Biochemist: Our target is an EexN family lipoprotein from Enterobacterales, possibly just one domain of it, and the binder is an antibody Fv. Numbering runs sequentially along each chain.
Target sequence: MKKSIYLISAVVLAISITACKEQKSEAWYKDHPTETYNTYSDCLKSGESSDNCEFSYRAAKMFARSDNPEISNKFTELFNKKDEIRKQLTN
Starting heavy-chain and light-chain sequences: VH: QVQLLESGGGLVQPGRSLRLSCAASGFTLSSSEMHWVRQPPGKGLEWVSGSDSDGSSTVYADSVKGRFTISRDSAKNSLHLQMNSLRVEDTALYYCAKADAKYIEGFGFEDYFGIWGQGTMVTVSS VL: AIRMTQSPSSLSASVGDRVTITCRASQSVNSELNWYQQKPGKAPNLLIYAASILQSGVPSRFSGSGSGTDFTLTISSLQPEDFATYYCQQDQSPYWTFGGGTKVEIK

The predicted pose of the binder on its target:
Amino acid sequence: MKKSIYLISAVVLAISITACKEQKSEAWYKDHPTETYNTYSDCLKSGESSDNCEFSYRAAKMFARSDNPEISNKFTELFNKKDEIRKQLTN
Amino acid sequence: QVQLLESGGGLVQPGRSLRLSCAASGFTLSSSEMHWVRQPPGKGLEWVSGSDSDGSSTVYADSVKGRFTISRDSAKNSLHLQMNSLRVEDTALYYCAKADAKYIEGFGFEDYFGIWGQGTMVTVSS
Amino acid sequence: AIRMTQSPSSLSASVGDRVTITCRASQSVNSELNWYQQKPGKAPNLLIYAASILQSGVPSRFSGSGSGTDFTLTISSLQPEDFATYYCQQDQSPYWTFGGGTKVEIK
């Protein structure tokens, strides 16, 4: 049954690879507004509650408070759409 | 037991400065978004200033911007409000408040003020 | 600045009455609306967050509804301990604002 053991090992490796999301810190998101926007937007659409979703949410709040209106308007607009984005998940 | 205890209030003349402190116990300030909220005697609540968990982002009400500075002391686990150029309309009971973000299925992460101190009174009069 | 307008500013009611307090935002705050209760000489206590979700330990006679600009706090059967001032608060914009408060007094 060496083929079965090899297949099980390959499946475990593949599952481990696909299950490992790269985790970023809150500090990382605060330095990366584009990735913060994309990550938090995806979290709103999916309903995910991971650490990356919490940290990108906190960073998004910081960006909405930015003195740079291009950044602050973009994130404020995202927060204004929050309930609309979540309703798309409920059919 | 989670607690916030404000101090540093008092009677001061217009144009002077005062520094408020808020001592936190039962949790680490460095993990929490913190705010100052004030209440003039016999009047409603007014949000004053906020600081995100690591202090990298601060925000102020228009009425205090440029005069007040929010800061943290991680070694003492305390929040501070430096109040410069005080005016009579700054007279209020000043609360320290901890903002919580809680995940709620269907709503995502939502903020609220879950923990408040008892307040410290600031009176600005000539 | 998002202006929050509460109505009424005060009301008198009897134990057992149904009480309704409204809060209007000058622009949409989605569901980012919290309600607090404050008794004299005490700090505010959270009642409701996200417009409609009761905080743990809050009696079920309290309920919140609304989204966008118009929000309501309802006390279905007023109790003696409910005589207090109630505040709405938005946390949507870059700065946070409270409503002016609604004082609920004994009739």
How does the starting design sit?

Structural biologist: First, a caution: structures and outcomes alike are computed, each effect being read from how a structure prediction model scores the interface, and nothing has been measured. In the model, heavy-chain E33 pairs with target K61 and R65, while heavy-chain D52 and D54 pair with K30. The long third heavy-chain loop does much of the work: Y103 sits at G47 and S49, F109 packs against C53, E54 and Y57, E110 pairs with K82 and R86, and D111 pairs with K61. The light chain lies along F79, N80 and D83, with P94 against A64 and R65. The target's surface here is rich in lysine and arginine.

Biochemist: The first candidate carries heavy-chain G106N + E110D. G106 makes a backbone hydrogen bond to R86, and E110 has its salt bridges with K82 and R86. What happens?

Structural biologist: It is predicted to bind about as well, so the working design stays. N106 only grazes R86 and L89, and D110 grazes Y57. Aspartate keeps the charge but is shorter, which may be why the salt bridges go. Their loss costs little in the prediction.

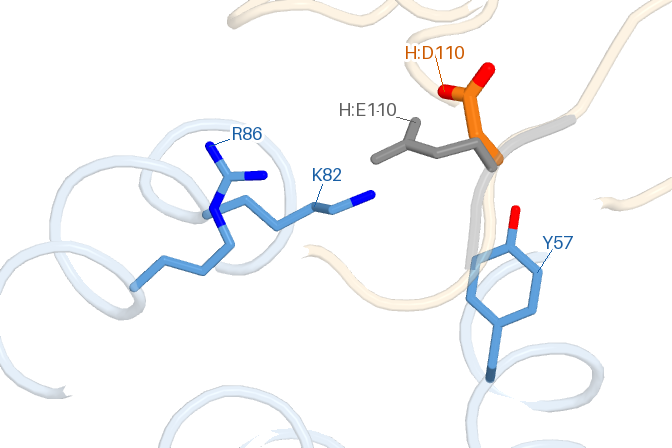
Heavy-chain E110D near target residues Y57, K82 and R86, with the old side chain in gray, the new one in orange and the target's residues in blue. Each close-up shows one of several predicted models, with close polar atoms joined by dashes; the text goes by what most predictions agree on, which may be fewer bonds.

Biochemist: Next, heavy-chain S56G + G106A + F107S + G108K. S56 lies lightly against K30 and M62, G106 and F107 both bond to R86 through their backbones, F107 also packs on R86, and G108 makes slight contact with it.

Structural biologist: This candidate is predicted to bind worse and is dropped. The model can't place it with confidence, so there are no new contacts to trust. Serine offers less hydrophobic surface than phenylalanine, but with four mutations together the cause stays open.

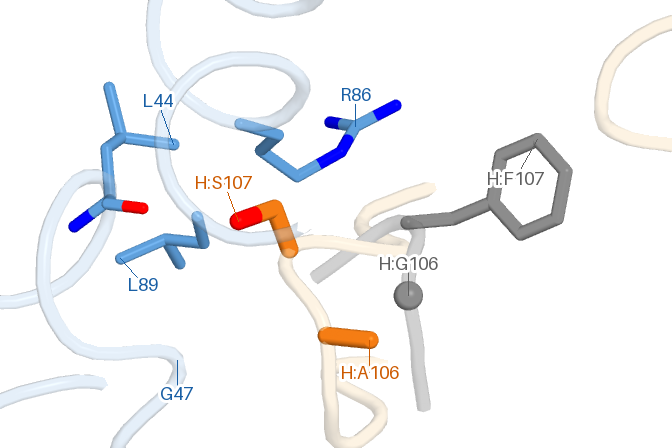
Heavy-chain F107S and G106A, laid onto the earlier design's pose, near target residues L44, G47, R86 and L89.

Biochemist: Now heavy-chain A101T + G106E. A101 makes only slight contact with Y57, and G106 has the backbone bond to R86.

Structural biologist: That pair is a better predicted binder and becomes the working design. T101 now packs on Y57, perhaps because threonine is larger than alanine. E106 lies lightly by R86 and T90, while Y103 and the backbone of E105 gain hydrogen bonds to R86. The two mutations can't be separated.

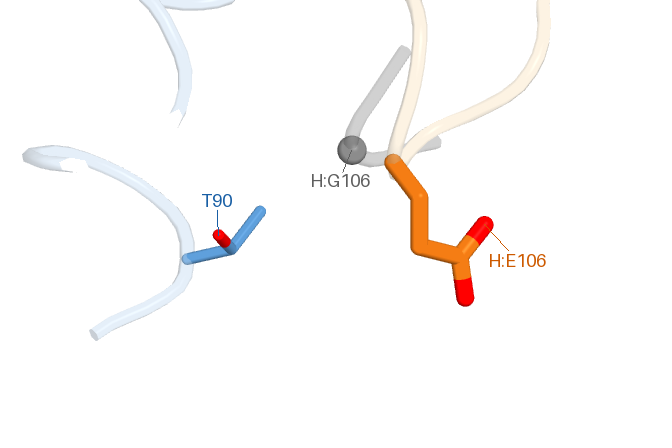
Heavy-chain G106E near target residue T90.

Biochemist: On that design, heavy-chain V59G + F107Q. V59 packs on R65, and F107 now has a backbone hydrogen bond to K82.

Structural biologist: The candidate is predicted to bind worse, and the working design is kept. G59 and Q107 only skim R65 and R86, and Y103 loses its hydrogen bond to R86. Glycine has no side chain to pack with, which may contribute, but the pair hides each share.

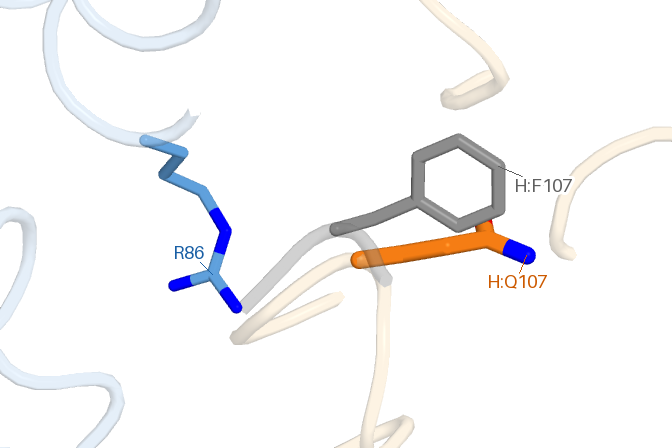
Heavy-chain F107Q near target residue R86.

Biochemist: What about heavy-chain S56K + F107Y? S56 is loosely placed by K30, and F107 holds K82 through its backbone.

Structural biologist: Little changes: it is predicted to bind about equally well, and isn't carried forward. K56 forms a salt bridge with target D31, as opposite charges can, and Y107 keeps the backbone bond. Light-chain S31 loses its hydrogen bond to D83, which may offset the gain.

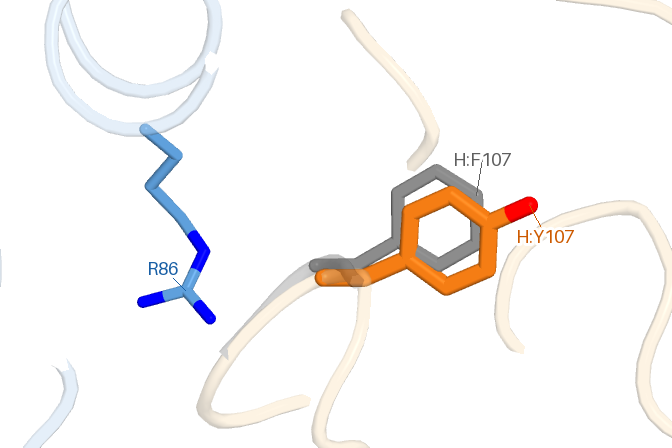
Heavy-chain F107Y near target residue R86.

Biochemist: Then heavy-chain S53N + T101Y. S53 lies close to E26 without a firm contact, and T101 packs on Y57.

Structural biologist: Here the candidate is predicted to bind better, and it becomes the working design. N53 hydrogen-bonds to both E26 and K30, while Y101 bonds to E54 and packs on E54 and R58. Both new side chains are larger and can hydrogen-bond, a plausible reason, though neither is tested alone.

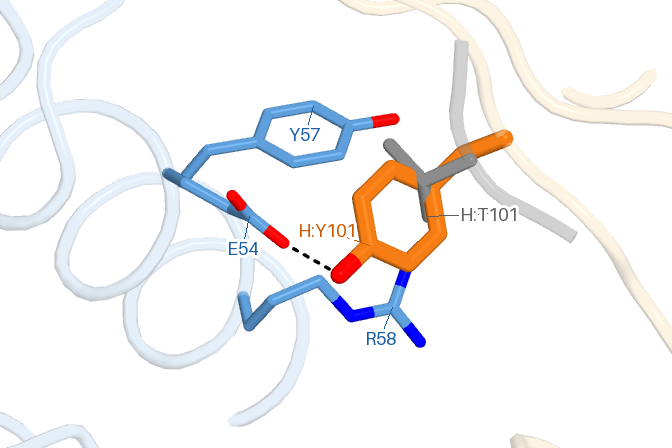
Heavy-chain T101Y near target residues E54, Y57 and R58.

Biochemist: One mutation in each chain now: heavy-chain S57N + light-chain Q92F. S57 packs on M62, and Q92 hydrogen-bonds to N80.

Structural biologist: It is a poorer predicted binder, so the working design holds. N57 still packs on M62. F92 packs on T76 and F79 but gives up the bond to N80, since its side chain can't form one, and heavy-chain E33 loses its salt bridge with K61. Either loss may matter.

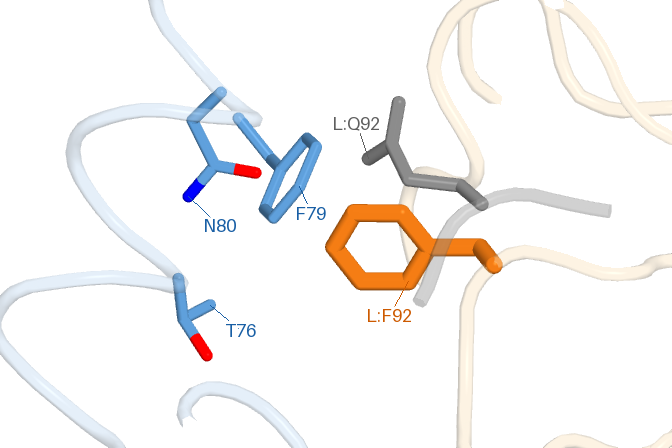
Light-chain Q92F near target residues T76, F79 and N80.

Biochemist: Consider heavy-chain G108Y + F109R. G108 brushes K82 and R86, while F109 packs on C53, E54 and Y57 and bonds to K82 through its backbone.

Structural biologist: The drop is large: this candidate is predicted to bind far worse and is set aside. Y108 gains packing on L44, K82, R86 and L89. R109 pairs with E54 but sits near R58 and K61, so repulsion between like charges is a likely part of the problem.

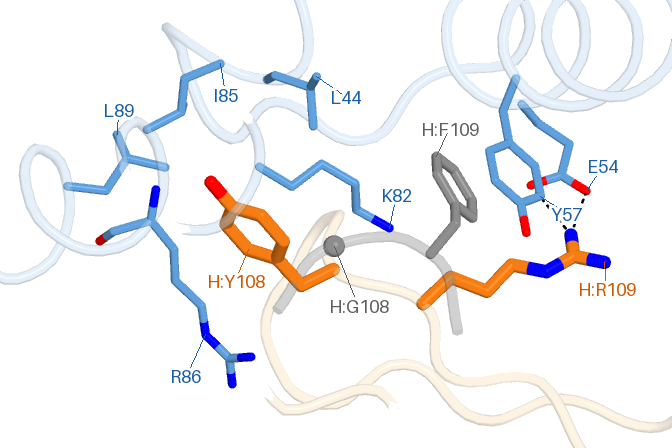
Heavy-chain F109R and G108Y near target residues L44, E54, Y57, K82, I85, R86 and L89.

Biochemist: Heavy-chain E33F + F107S comes next. E33 has salt bridges with K61 and R65, and F107 has its backbone bond to K82.

Structural biologist: No real difference is predicted, and the working design stays. F33 swaps charge pairing for packing on R58 and M62, and S107 keeps the backbone bond. Light-chain D91 picks up a salt bridge with K61, which may compensate for losing E33's.

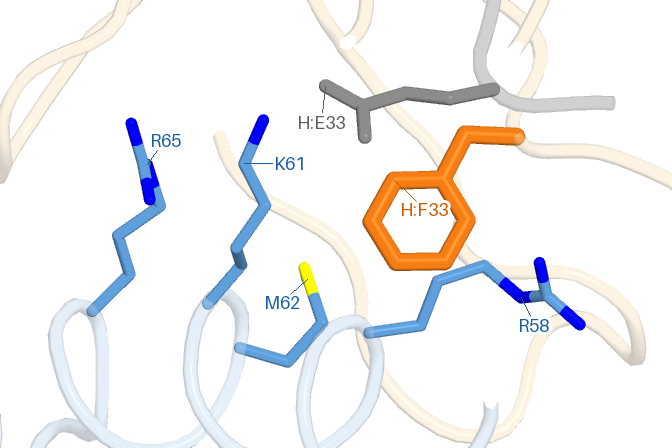
Heavy-chain E33F near target residues R58, K61, M62 and R65.

Biochemist: And heavy-chain Y101R + Y103N? Y101 bonds to E54 and packs on E54 and R58. Y103 packs on S49 and hydrogen-bonds to R86 and the backbone of G47.

Structural biologist: The candidate is predicted to bind far worse, so it goes no further. R101 does pair with E54, but it crowds the like-charged R58. N103 keeps only a faint touch on S49, perhaps because it lacks tyrosine's size and ring. The two effects come together.

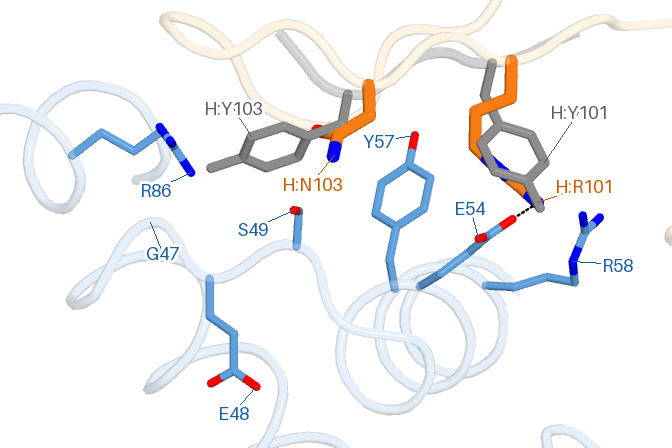
Heavy-chain Y101R and Y103N near target residues G47, E48, S49, E54, Y57, R58 and R86.

Biochemist: Now four at once: heavy-chain S57N + F109Y with light-chain Q92F + P94K. S57 packs on M62, F109 on C53, E54 and Y57, and Q92 bonds to N80. P94 packs on R65 and bonds to it through its backbone.

Structural biologist: This one is predicted to bind better and becomes the working design. The binder shifts on the target. Y109 keeps the packing, adds S49, and its side chain bonds to the backbone of S50. K94 forms a salt bridge with D67, as opposite charges can. S57N + Q92F without the other two was predicted to be worse, so F109Y, P94K or both seem to make the difference.

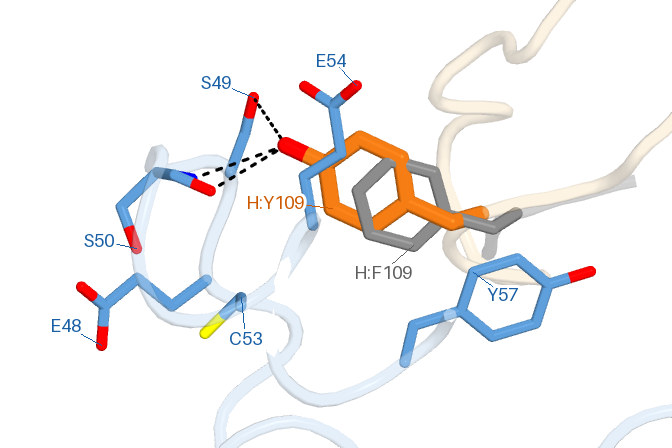
Heavy-chain F109Y near target residues E48, S49, S50, C53, E54 and Y57.

Biochemist: On the shifted design, heavy-chain F107I + light-chain S52T. F107 now packs on R86, L89 and T90, and S52 hydrogen-bonds to R86.

Structural biologist: It is predicted to bind about the same, so nothing is carried forward. I107 keeps its packing on R86 but not on L89 or T90, and T52 keeps the bond. Both swaps preserve the general character of the side chain, which fits a level result.

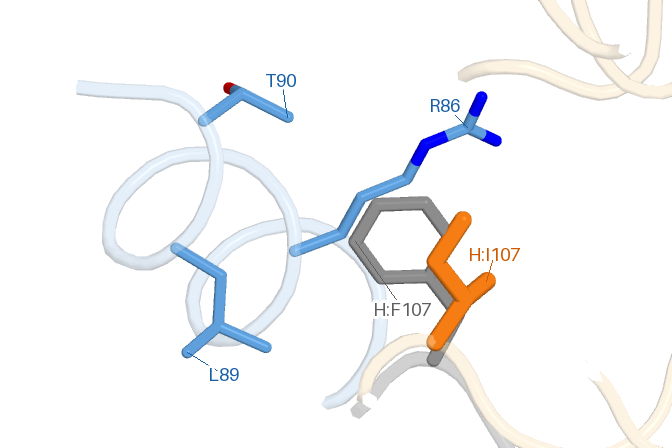
Heavy-chain F107I near target residues R86, L89 and T90.

Biochemist: The same F107I, now with heavy-chain D111S. F107 packs as before, while D111 has a salt bridge with K61 and packs on and hydrogen-bonds to Y57.

Structural biologist: That candidate is a poorer predicted binder, and the working design stands. S111 only brushes Y57 and has no charge to offer K61. Since F107I was level when paired with S52T, D111S is the likelier culprit, though not proven.

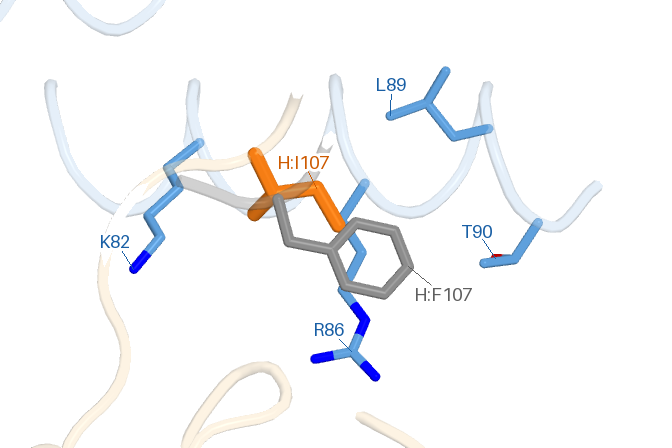
Heavy-chain F107I near target residues K82, R86, L89 and T90.

Biochemist: F107I again, this time with heavy-chain Y101T. Since the shift, Y101 packs only on R58, and F107 still lies on R86, L89 and T90.

Structural biologist: The pair is predicted to bind better and becomes the working design. T101 hydrogen-bonds to R58 and packs on E54 and Y57, while I107 stays on R86. A smaller polar residue may suit position 101 in this new pose, though the mutations aren't separated.

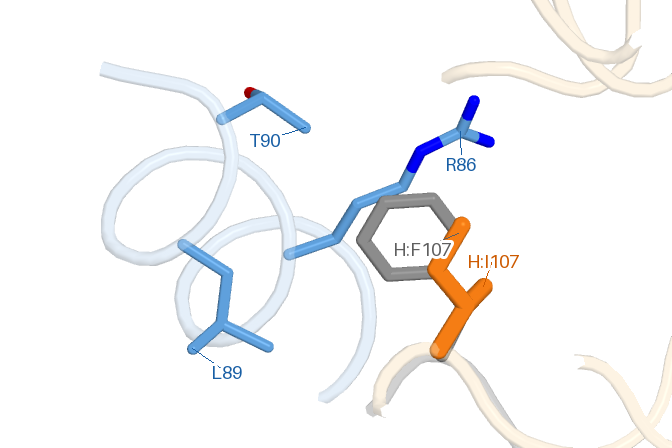
Heavy-chain F107I near target residues R86, L89 and T90, in the candidate that also carries Y101T.

Biochemist: On the light chain, D91A + F92N. Both residues hydrogen-bond to R65 through their backbones.

Structural biologist: The prediction falls sharply: it is expected to bind far worse and is rejected. A91 and N92 hold no lasting contact with the target, and heavy-chain I107 loses its packing on R86. Backbone bonds don't require a particular side chain, so the contacts don't fully explain the fall.

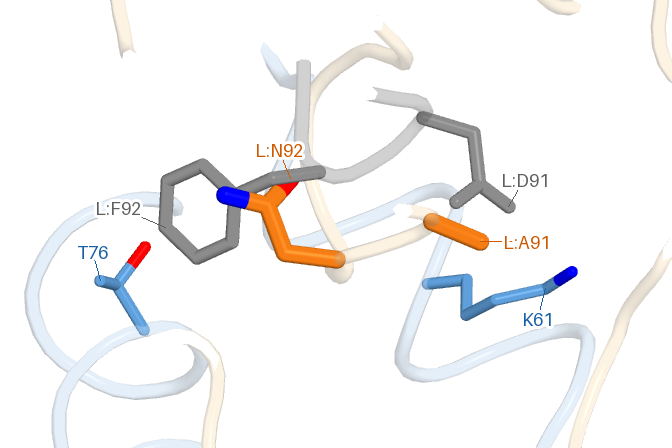
Light-chain F92N and D91A near target residues K61 and T76.

Biochemist: Heavy-chain D52A + Y109F, then. D52 pairs with K30. Y109 packs on S49, C53, E54 and Y57, with its side chain bonded to the backbone of S50.

Structural biologist: It comes out roughly level in the prediction, and the working design is unchanged. A52 loses touch with the target. F109 keeps all the packing but lacks the hydroxyl for the S50 bond. The ring may matter more than that bond.

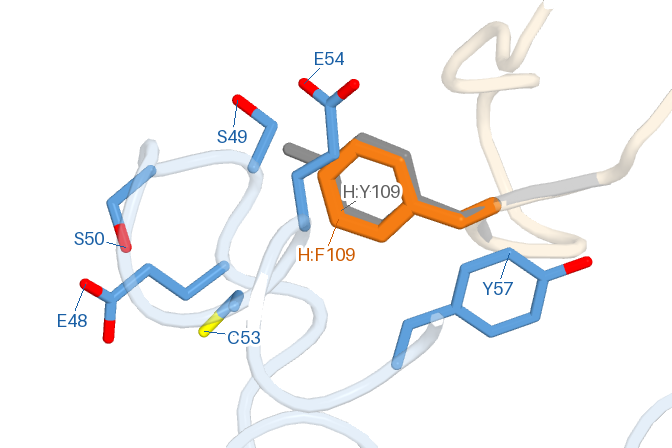
Heavy-chain Y109F near target residues E48, S49, S50, C53, E54 and Y57.

Biochemist: And heavy-chain D54N + E106T? D54 pairs with K30, and E106 rests lightly on L89.

Structural biologist: Again it is predicted to bind about equally well, and it isn't adopted. N54 has no charge and only skims K30, while T106 touches L89 as lightly as before. D52 also pairs with K30, which may cushion the loss.

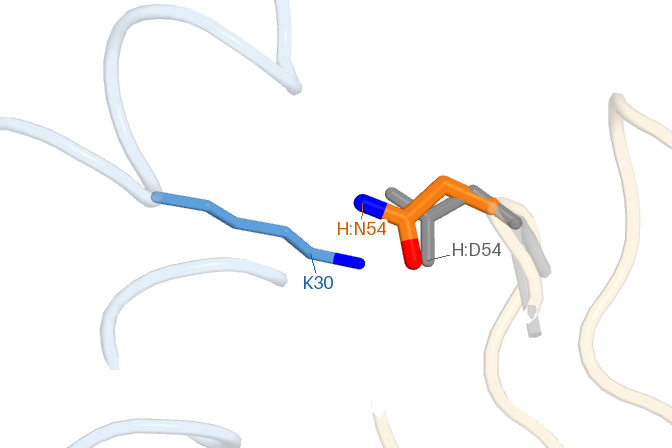
Heavy-chain D54N near target residue K30.

Biochemist: So which design stands as the overall best?

Structural biologist: The candidate that brought in Y101T + F107I. It is predicted to bind far better than the start, from which it differs by heavy-chain S53N, S57N, A101T, G106E, F107I and F109Y and light-chain Q92F and P94K.
Final heavy-chain and light-chain sequences: VH: QVQLLESGGGLVQPGRSLRLSCAASGFTLSSSEMHWVRQPPGKGLEWVSGSDNDGSNTVYADSVKGRFTISRDSAKNSLHLQMNSLRVEDTALYYCAKADTKYIEEIGYEDYFGIWGQGTMVTVSS VL: AIRMTQSPSSLSASVGDRVTITCRASQSVNSELNWYQQKPGKAPNLLIYAASILQSGVPSRFSGSGSGTDFTLTISSLQPEDFATYYCQQDFSKYWTFGGGTKVEIK

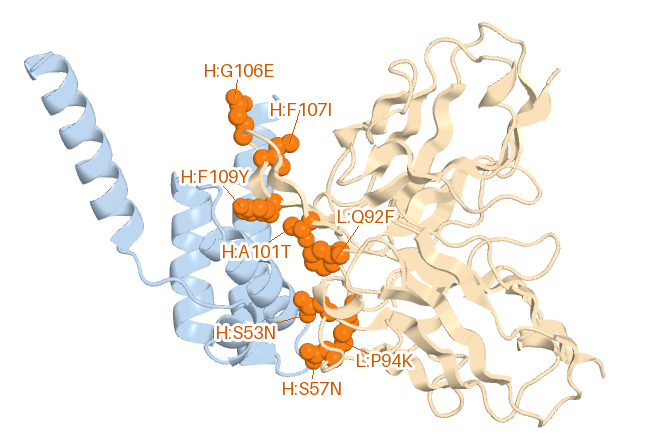
The whole final complex, with the target in pale blue, the binder in pale orange and the side chains that differ from the start as orange spheres.

Biochemist: What does this target want from a binder?

Structural biologist: The predictions favor an aromatic ring at heavy-chain 109, against S49, C53, E54 and Y57; phenylalanine and tyrosine both serve. They favor an acid at 111 for K61, and probably tyrosine at 103 by G47 and S49. Asparagine at 53 suits E26 and K30, though it arrived with another mutation. Acids at 52 and 54 face K30, yet each could be replaced without a clear predicted loss; removing both is untested. On the light chain, lysine at 94 can reach D67, and D91 and F92 are best left together.

Biochemist: And what should one avoid?

Structural biologist: Above all, arginine at heavy-chain 101 or 109, close to R58; both candidates that tried it fell far, though each carried a second mutation. Position 101 otherwise depends on the pose, since tyrosine came in with one gain and threonine with another. Position 107 looks forgiving: tyrosine, serine and isoleucine each held level in some pairing. Position 106 makes only light contact, so it is a poor place to expect much.